# Mutating a minibinder against a Cryptosporidium Trm112p-like protein

The target was the Trm112p-like domain-containing protein from Cryptosporidium.

Target sequence: MRLLTHNILMCNRKCCKNGFPLEIKLRGDKEEATSQLDTYFSREQIQSMLEKLDWEVLVSTAAKFDIELPISYNLEDKNDDIFLKAVHNAIMNFQILEADLICPICNHKYTVSKGVPNMLDQENIINNVDIDMNI

Starting binder: PPPSIEEIIEAFILYLDEGDEEILEQIADGLSKRPPEELEVIYDQIIDEIFEKVPNTEIRRKIMQAFFQVRAQ

The two are predicted to dock like this:
């Protein structure tokens, strides 16, 4: 799971009002639960994505994994390849492989396994079945 | 043939406009035709395209929620 993906993921439970951001708790050591890829850098792609990112969430989340990003950026930064490559590394190259994603509102836990987030809302399915069977 | 990434995003936008759950089923069926080993790359490409092509934040979030419904099937 990339931090780009994390930046838009919300809790999807019926009883939850769009819990965001999800808390990332690694399952195991950082060296085993994360990886660094080397993906193609597109300047124009990163520039386009910058305006759409929740920057505060990205910076605070990246800092937990020792990925340093500035608290804010300006117009000069948007055209600075050093800055744009740092953003690319944070959102595209860094991978969460094994973790739990925890809603800050309802504490519901989603899993990341082999880099794949499972955002299935099992509670909606279970609650509907339980209600029908109790009647 | 399996739908392109652009066709998938257009179908999600159509789902938001019409509210027809059959559109989500058609997207899921189209993706199920791809080999499982390709799906993870395709899912990342869908996420990238959503960020690149959808300017409105509320619409992006709604498409992403619909995408994770499809992915869970």
């Amino acid at each position: 799971m990339r931090l780009l993906t994390h930046n838009i993921l919300m809790c999807n439970r019926k009883c939850c009002k769009n819990g965001f951001p999800l808390e990332i708790k690694l399952r195991g050591d950082k060296e085993e639960a994360t990886s660094q890829l080397d993906t193609y850098f597109s300047r124009e792609q990163i520039q386009s994505m910058l305006e759409k990112l929740d920057w505060e969430v990205l910076v605070s989340t990246a800092a937990k994994f020792d990925i340093e990003l500035p608290i804010s950026y300006n117009l000069e930064d948007k055209n600075d390849d050093i800055f744009l490559k740092a953003v690319h590394n944070a959102i595209m190259n860094f991978q969460i492989l094994e973790a739990d994603l925890i809603c800050p509102i309802c504490n519901h836990k989603y899993t990341v396994s082999k880099g794949v987030p499972n955002m299935l809302d099992q509670e909606n399915i279970i609650n509907n079945v339980d209600i029908d069977m109790n009647i | 043939p399996p739908p392109s990434i652009e066709e998938i995003i257009e179908a999600f936008i159509l789902y938001l406009d019409e509210g027809d759950e059959e559109i989500l089923e058609q997207i899921a069926d189209g993706l199920s035709k791809r080999p499982p080993e390709e799906l993870e790359v395709i899912y990342d490409q869908i996420i990238d395209e959503i960020f690149e092509k959808v300017p409105n934040t509320e619409i992006r979030r709604k498409i992403m929620q619909a995408f994770f419904q499809v992915r869970a099937q």

All structures and effects on binding described here were predicted by computer, not measured in a laboratory.

## The surface around target K52 and M49

The first variant carried the binder mutations R60Y+Q65F, and its predicted binding worsened greatly. In the starting design, R60 on binder helix 4 lay against target K52 and hydrogen-bonded to its backbone, while binder Q65 had no lasting partner. With aromatic rings at both positions, the binder could not be placed reliably on the target, so neither mutation could be singled out. The starting sequence remained the working design.

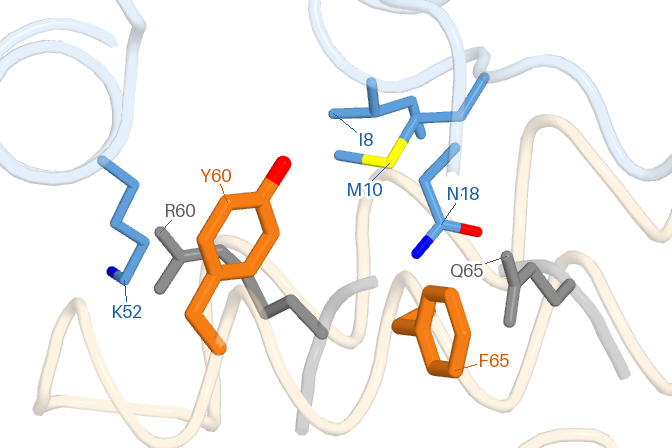
R60Y+Q65F is shown with old side chains in gray, new ones in orange, and target I8, M10, N18 and K52 in blue. These views use one predicted model apiece and draw its polar contacts as dashes; the text counts only contacts that most of the models share.

With F51Y+E52L+K62R, the binder was predicted to grip the target better. On binder helix 3, Y51 kept the old ring's contacts with target L4, I8 and M49, leaned on target K52, and added a hydrogen bond to the backbone of target L4. Binder L52 gave up the glutamate's hydrogen bond to target Q45 but still rested against target Q45 and M49. Binder position 62 made no steady contact before or after. The added hydroxyl and a nonpolar neighbor for the target's methionine may both have helped. This variant became the working design.

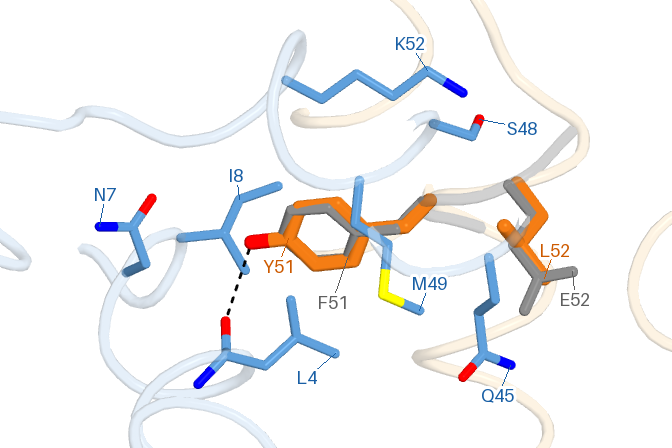
F51Y+E52L is shown near target L4, I8, Q45, M49 and K52.

For D48E+R71Y, the predicted outcome was a loss of affinity. Binder E48 preserved the salt bridge to target R2 and the contact with target M49, and its longer chain reached target M92. Binder Y71 lay against target V116, as the arginine had. These contacts did not explain the loss, and the mutations were dropped.

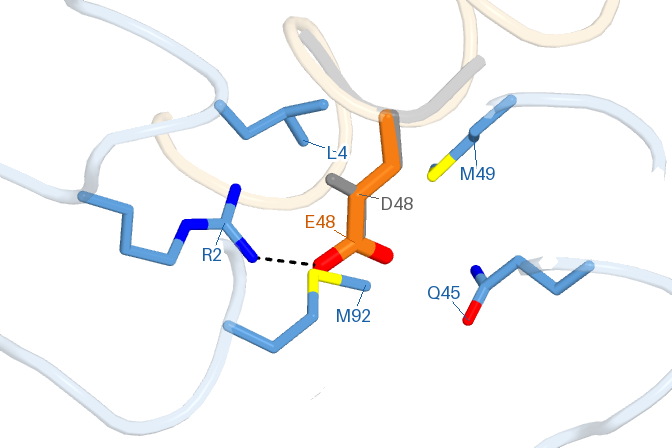
D48E is shown near target R2, M49 and M92.

Next came Y51F+Q65N+A72G, for which modelled binding worsened. Binder F51 kept the ring's packing and reached target L53, but lacked the hydroxyl to bond with the backbone of target L4. Binder N65 gained a hydrogen bond to the backbone of target M10, while G72 lost the alanine's faint contact with target N118 and L120. Elsewhere, binder D44 lost its salt bridge and hydrogen bond to target R2. The missing polar interactions plausibly outweighed the gains, and the working design stood.

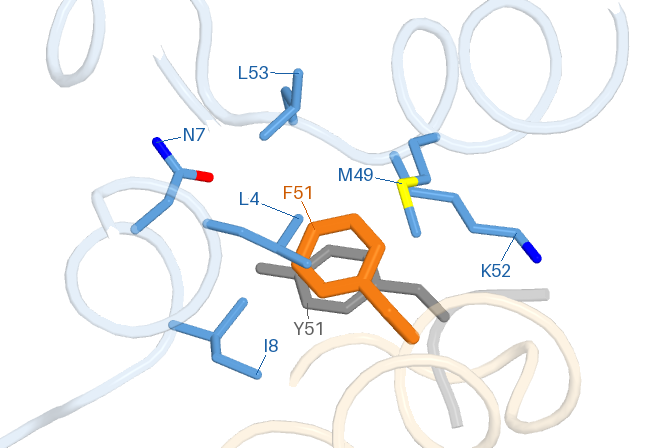
Y51F is shown near target L4, I8, M49, K52 and L53.

With Y51A+M64R+A72M, the binder was expected to hold the target far less well. No dependable bound arrangement emerged, and the variant was discarded. Alanine removed the ring that had sat among target L4, I8 and M49, arginine put a charge where binder M64 had met target I8, and methionine added bulk near target L120. Disrupted hydrophobic packing was a likely cause.

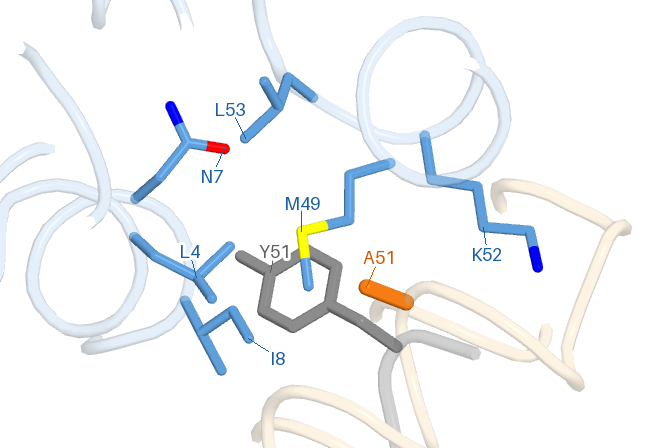
Y51A is shown near target L4, I8, M49 and K52.

When Y51W+L52I+R60F was tried, predicted binding fell sharply. The complex was too uncertain to read new contacts from, and the working design was kept. Tryptophan may have been too large for the tyrosine's place beside target L4, and isoleucine, which branches close to the backbone, may have fitted poorly against target Q45 and M49. Replacing binder R60, which had touched target I8 and K52, could also have contributed.

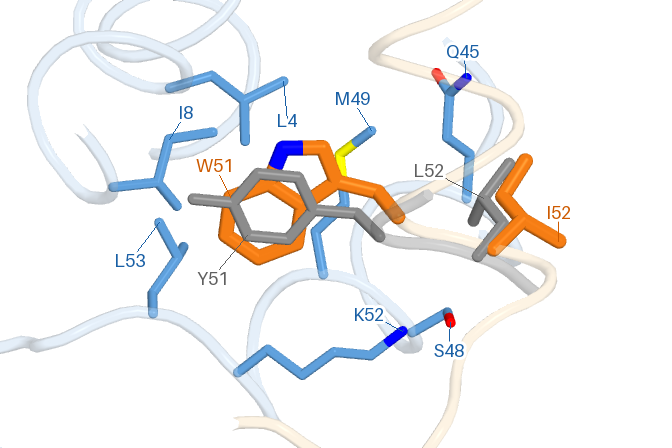
Y51W+L52I is shown near target L4, I8, Q45, M49 and K52.

## The stretch from target L4 to M10

For R61I+Q65N+F68M, the prediction was a gain of affinity. On binder helix 4, I61 met target I8 and M10 as the arginine had, but without bringing a charge to those nonpolar side chains. Binder M68 kept the phenylalanine's contacts with target L9 and M119 and exchanged target T5 for P117. Binder N65 lost the glutamine's glancing contact with target N12. A better match to this hydrophobic surface was a reasonable inference, though no mutation could be credited alone. All three entered the working design.

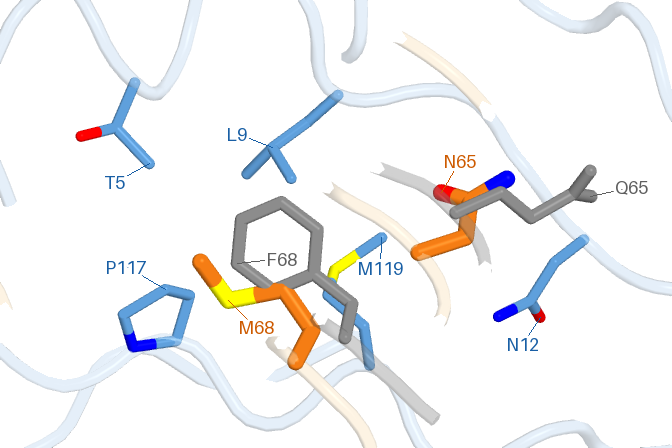
F68M+Q65N is shown near target T5, L9, N12, P117 and M119.

With P3M+I47V, the binder's computed grip improved. Position 3, in a binder loop, had no regular target partner as either residue. On binder helix 3, the smaller V47 still touched target L4 but no longer reached target T5. The contacts offered no clear reason for the gain. Both mutations were carried into the working design.

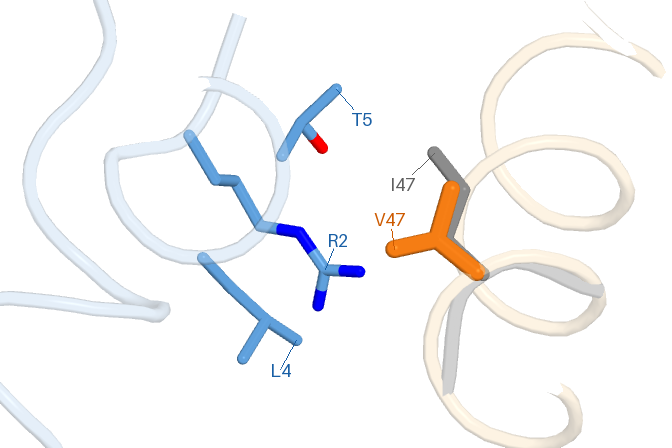
I47V is shown near target R2, L4 and T5.

## The region of target V116 and R2

The predicted result of P36L+E40F was a large loss of affinity. Both sites lay early in binder helix 3. L36 only grazed target I135, where the proline had made no steady contact, and F40 lost the glutamate's light touch on target V116. The binder shifted, bringing its Y43 onto target V116 while its M64 left target L9 and its R71 left target V116. The new hydrophobic side chains apparently found little to bury themselves against, and neither was kept.

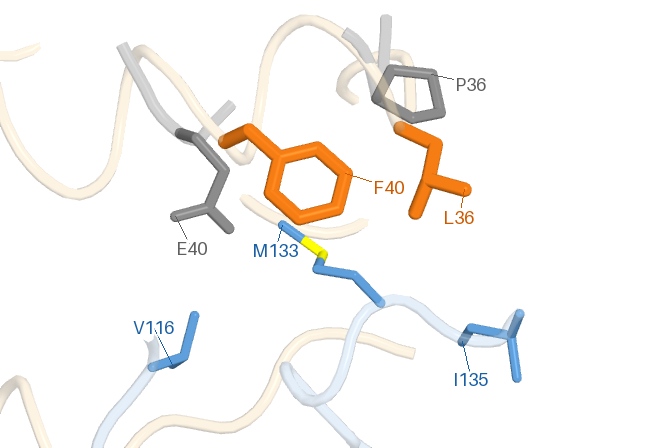
E40F+P36L is shown near target V116, M133 and I135.

In the case of E40F+P55E+Q69S, modelled binding weakened. Binder F40 made fuller contact with target V116, and previously idle binder positions found partners: E55, in a loop, formed a salt bridge with target K52, and S69 hydrogen-bonded to target N12. However, binder M64 again parted from target L9, and binder R71 from target V116. New contacts can come at the expense of existing ones, and this variant was set aside.

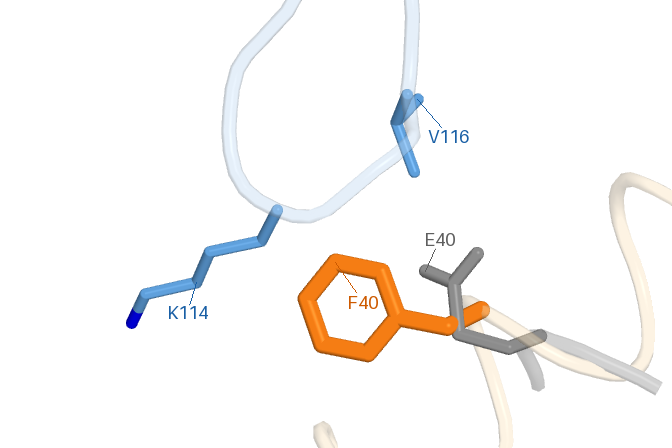
E40F is shown near target K114 and V116.

With just E40F+Q69S, the binder was predicted to grip far worse than the working design, which was retained. The binder moved so that its F40 lay on target K114 and G115 and its S69 bonded to the backbone of target M119. The same contacts of binder M64 and R71 disappeared. This variant differed from the previous one only in lacking P55E, so that mutation seemed to have limited the damage, perhaps through its salt bridge.

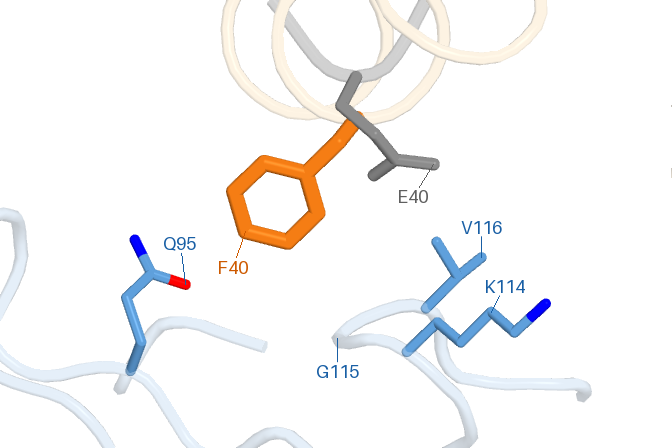
E40F is shown near target Q95, K114, G115 and V116.

For D44M+M64F+R71E, the computed outcome was a steep drop in affinity. The variant found no trustworthy position on the target and was dropped. Methionine could not reproduce the salt bridge between binder D44 and target R2, phenylalanine put a rigid ring where binder M64 had fitted against target I8 and L9, and R71E reversed a charge beside target V116. Any of these could have mattered.

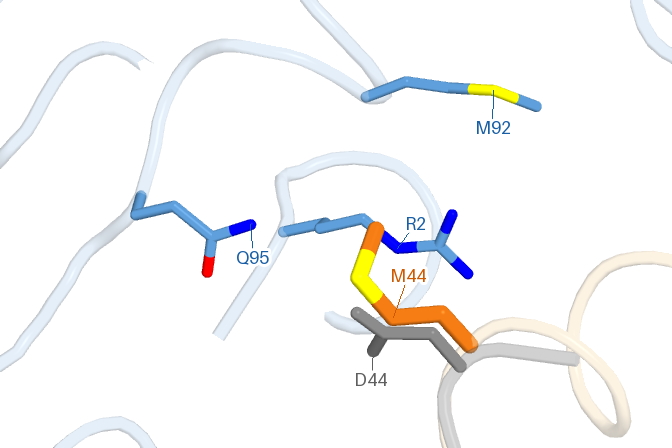
D44M is shown near target R2, M92 and Q95, with the variant superimposed on the earlier design's pose.

Another variant combined E40F+P55E+R71E, and its predicted binding declined. Binder F40 only brushed target K114 and V116, binder E55 again paired with target K52, and binder E71 kept the arginine's contact with target V116. Binder Q69 and A72 settled against target L120 and N118, respectively, but binder M64 lost target L9. That loss may have contributed, and the working design was unchanged.

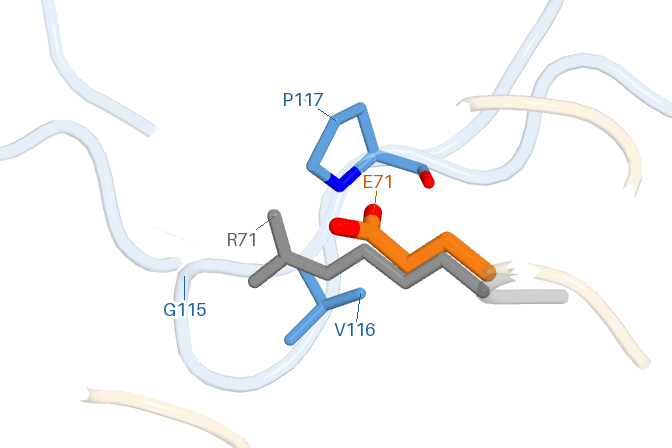
R71E is shown near target G115, V116 and P117.

## Binder helix 4 and its neighbors

With P36L+I50L+Q69S, the expected grip was much weaker. None of these binder positions had held a steady contact. Afterward, L36 skimmed target K114, S69 skimmed target L120, and L50 still had no target partner. The binder nevertheless shifted, pressing its E40 and Y43 against target V116. The mutations may have acted through the binder's own shape, and they were not adopted.

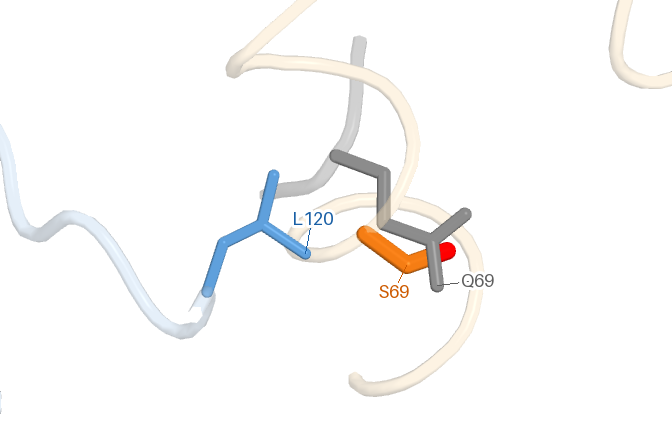
Q69S is shown near target L120.

For E18T+Q69S, the prediction was lower affinity. Position 18, on binder helix 1, stayed out of the interface, while binder S69 gained contact with target L120. Binder M68 picked up target P117, but both it and binder M64 lost target L9. Serine favors helices less than glutamine does, which might have unsettled this part of helix 4. The working design stayed as it was.

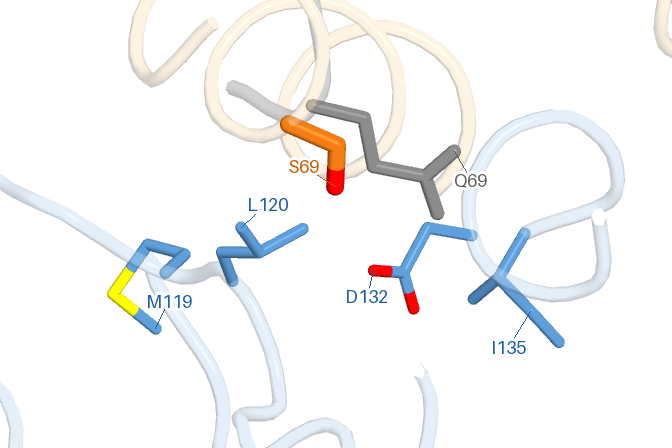
Q69S is shown near target M119, L120, D132 and I135.

When V54I+M64Q+M68I was introduced, computed binding worsened greatly. Binder I54, in a loop, touched target K52 as lightly as the valine had. The polar Q64 kept only a trace of the methionine's contact with target I8, and I68 retained target M119, but neither binder residue reached target L9, and the binder moved. Long nonpolar side chains appeared to suit this patch better, and the variant was rejected.

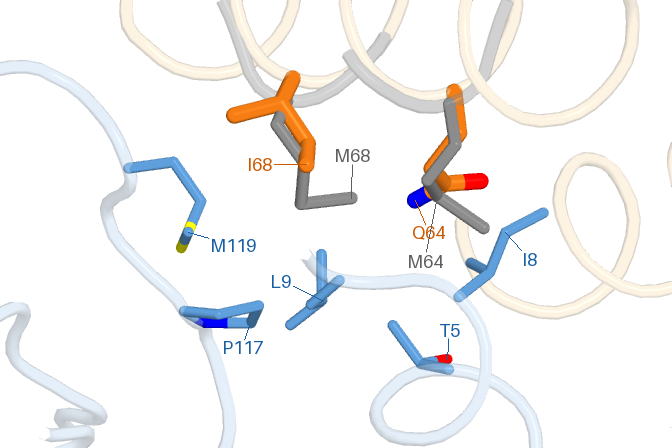
M64Q+M68I is shown near target T5, I8, L9, P117 and M119.

With Y51W+L52K+A72R, the binder was modelled to hold far more weakly. No reliable complex was obtained, and the mutations were left behind. Tryptophan again replaced the tyrosine that bonded to target L4, while positive charges arrived where binder L52 had met target M49 and binder A72 had met target L120. Crowding and poorly placed charge were both possible explanations.

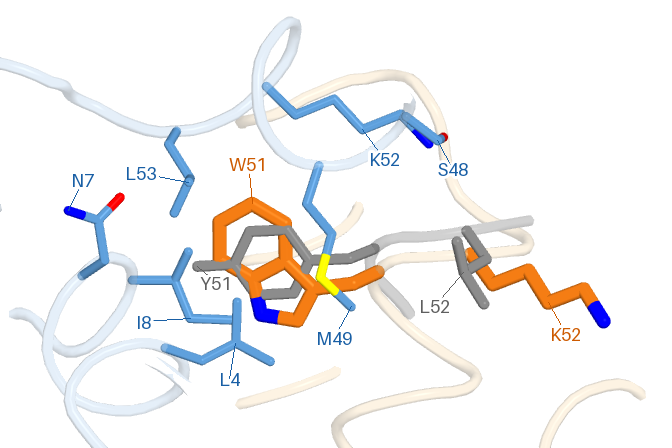
Y51W+L52K is shown near target L4, I8, S48, M49 and K52.

The predicted consequence of G30Q+E40F was a loss of affinity. Position 30, on binder helix 2, had no lasting target contact in either form, while binder F40 lay against target G115 and V116, where the glutamate had only brushed the valine. The contacts did not account for the decline, and the variant was not kept.

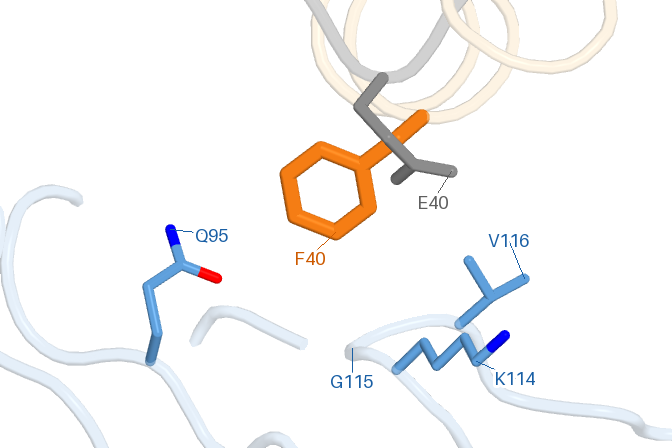
E40F is shown near target Q95, K114, G115 and V116.

## The interface as a whole

The best design was the working design reached with P3M+I47V. Relative to the start, it carried P3M+I47V+F51Y+E52L+R61I+K62R+Q65N+F68M and was predicted to bind far better, with a confidently modelled interface.

Final binder: PPMSIEEIIEAFILYLDEGDEEILEQIADGLSKRPPEELEVIYDQIVDEIYLKVPNTEIRIRIMNAFMQVRAQ

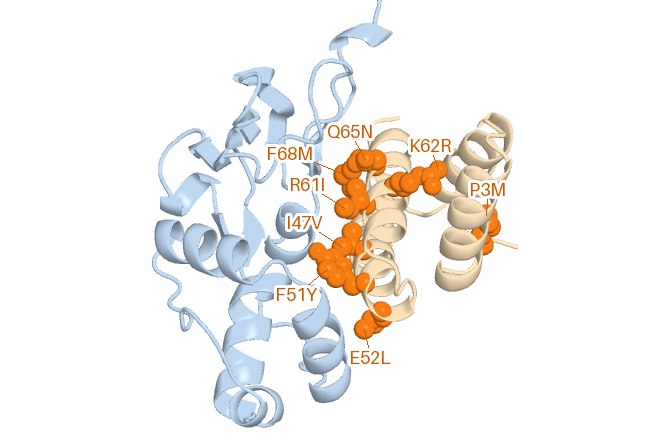
The final complex is shown with the target in pale blue, the binder in pale orange, and side chains that differ from the start as orange spheres.

The predictions favored a hydrophobic center supported by polar anchors. On binder helix 3, this meant tyrosine at 51, nestled among target L4, I8, M49 and K52 and bonded to the backbone of target L4. Nonpolar V47 and L52 flanked it, and the binder's acidic D44 and D48 paired with target R2. On binder helix 4, nonpolar I61 and flexible M64 and M68 covered target I8, L9, M10 and M119. Binder R60, R71 and A72 met target K52, V116 and L120, respectively.

Because mutations came in groups, the lessons on what to avoid were inferences. The predictions disfavored variants that replaced binder Y51 with a smaller or larger side chain, put a charged, polar or aromatic residue at 64, or altered D44, D48, R60, R71 or A72. Every variant containing E40F or Q69S also fell short, often while loosening the contact with target L9. Overall, the predictions favored refining the central contacts over adding new ones at the edges.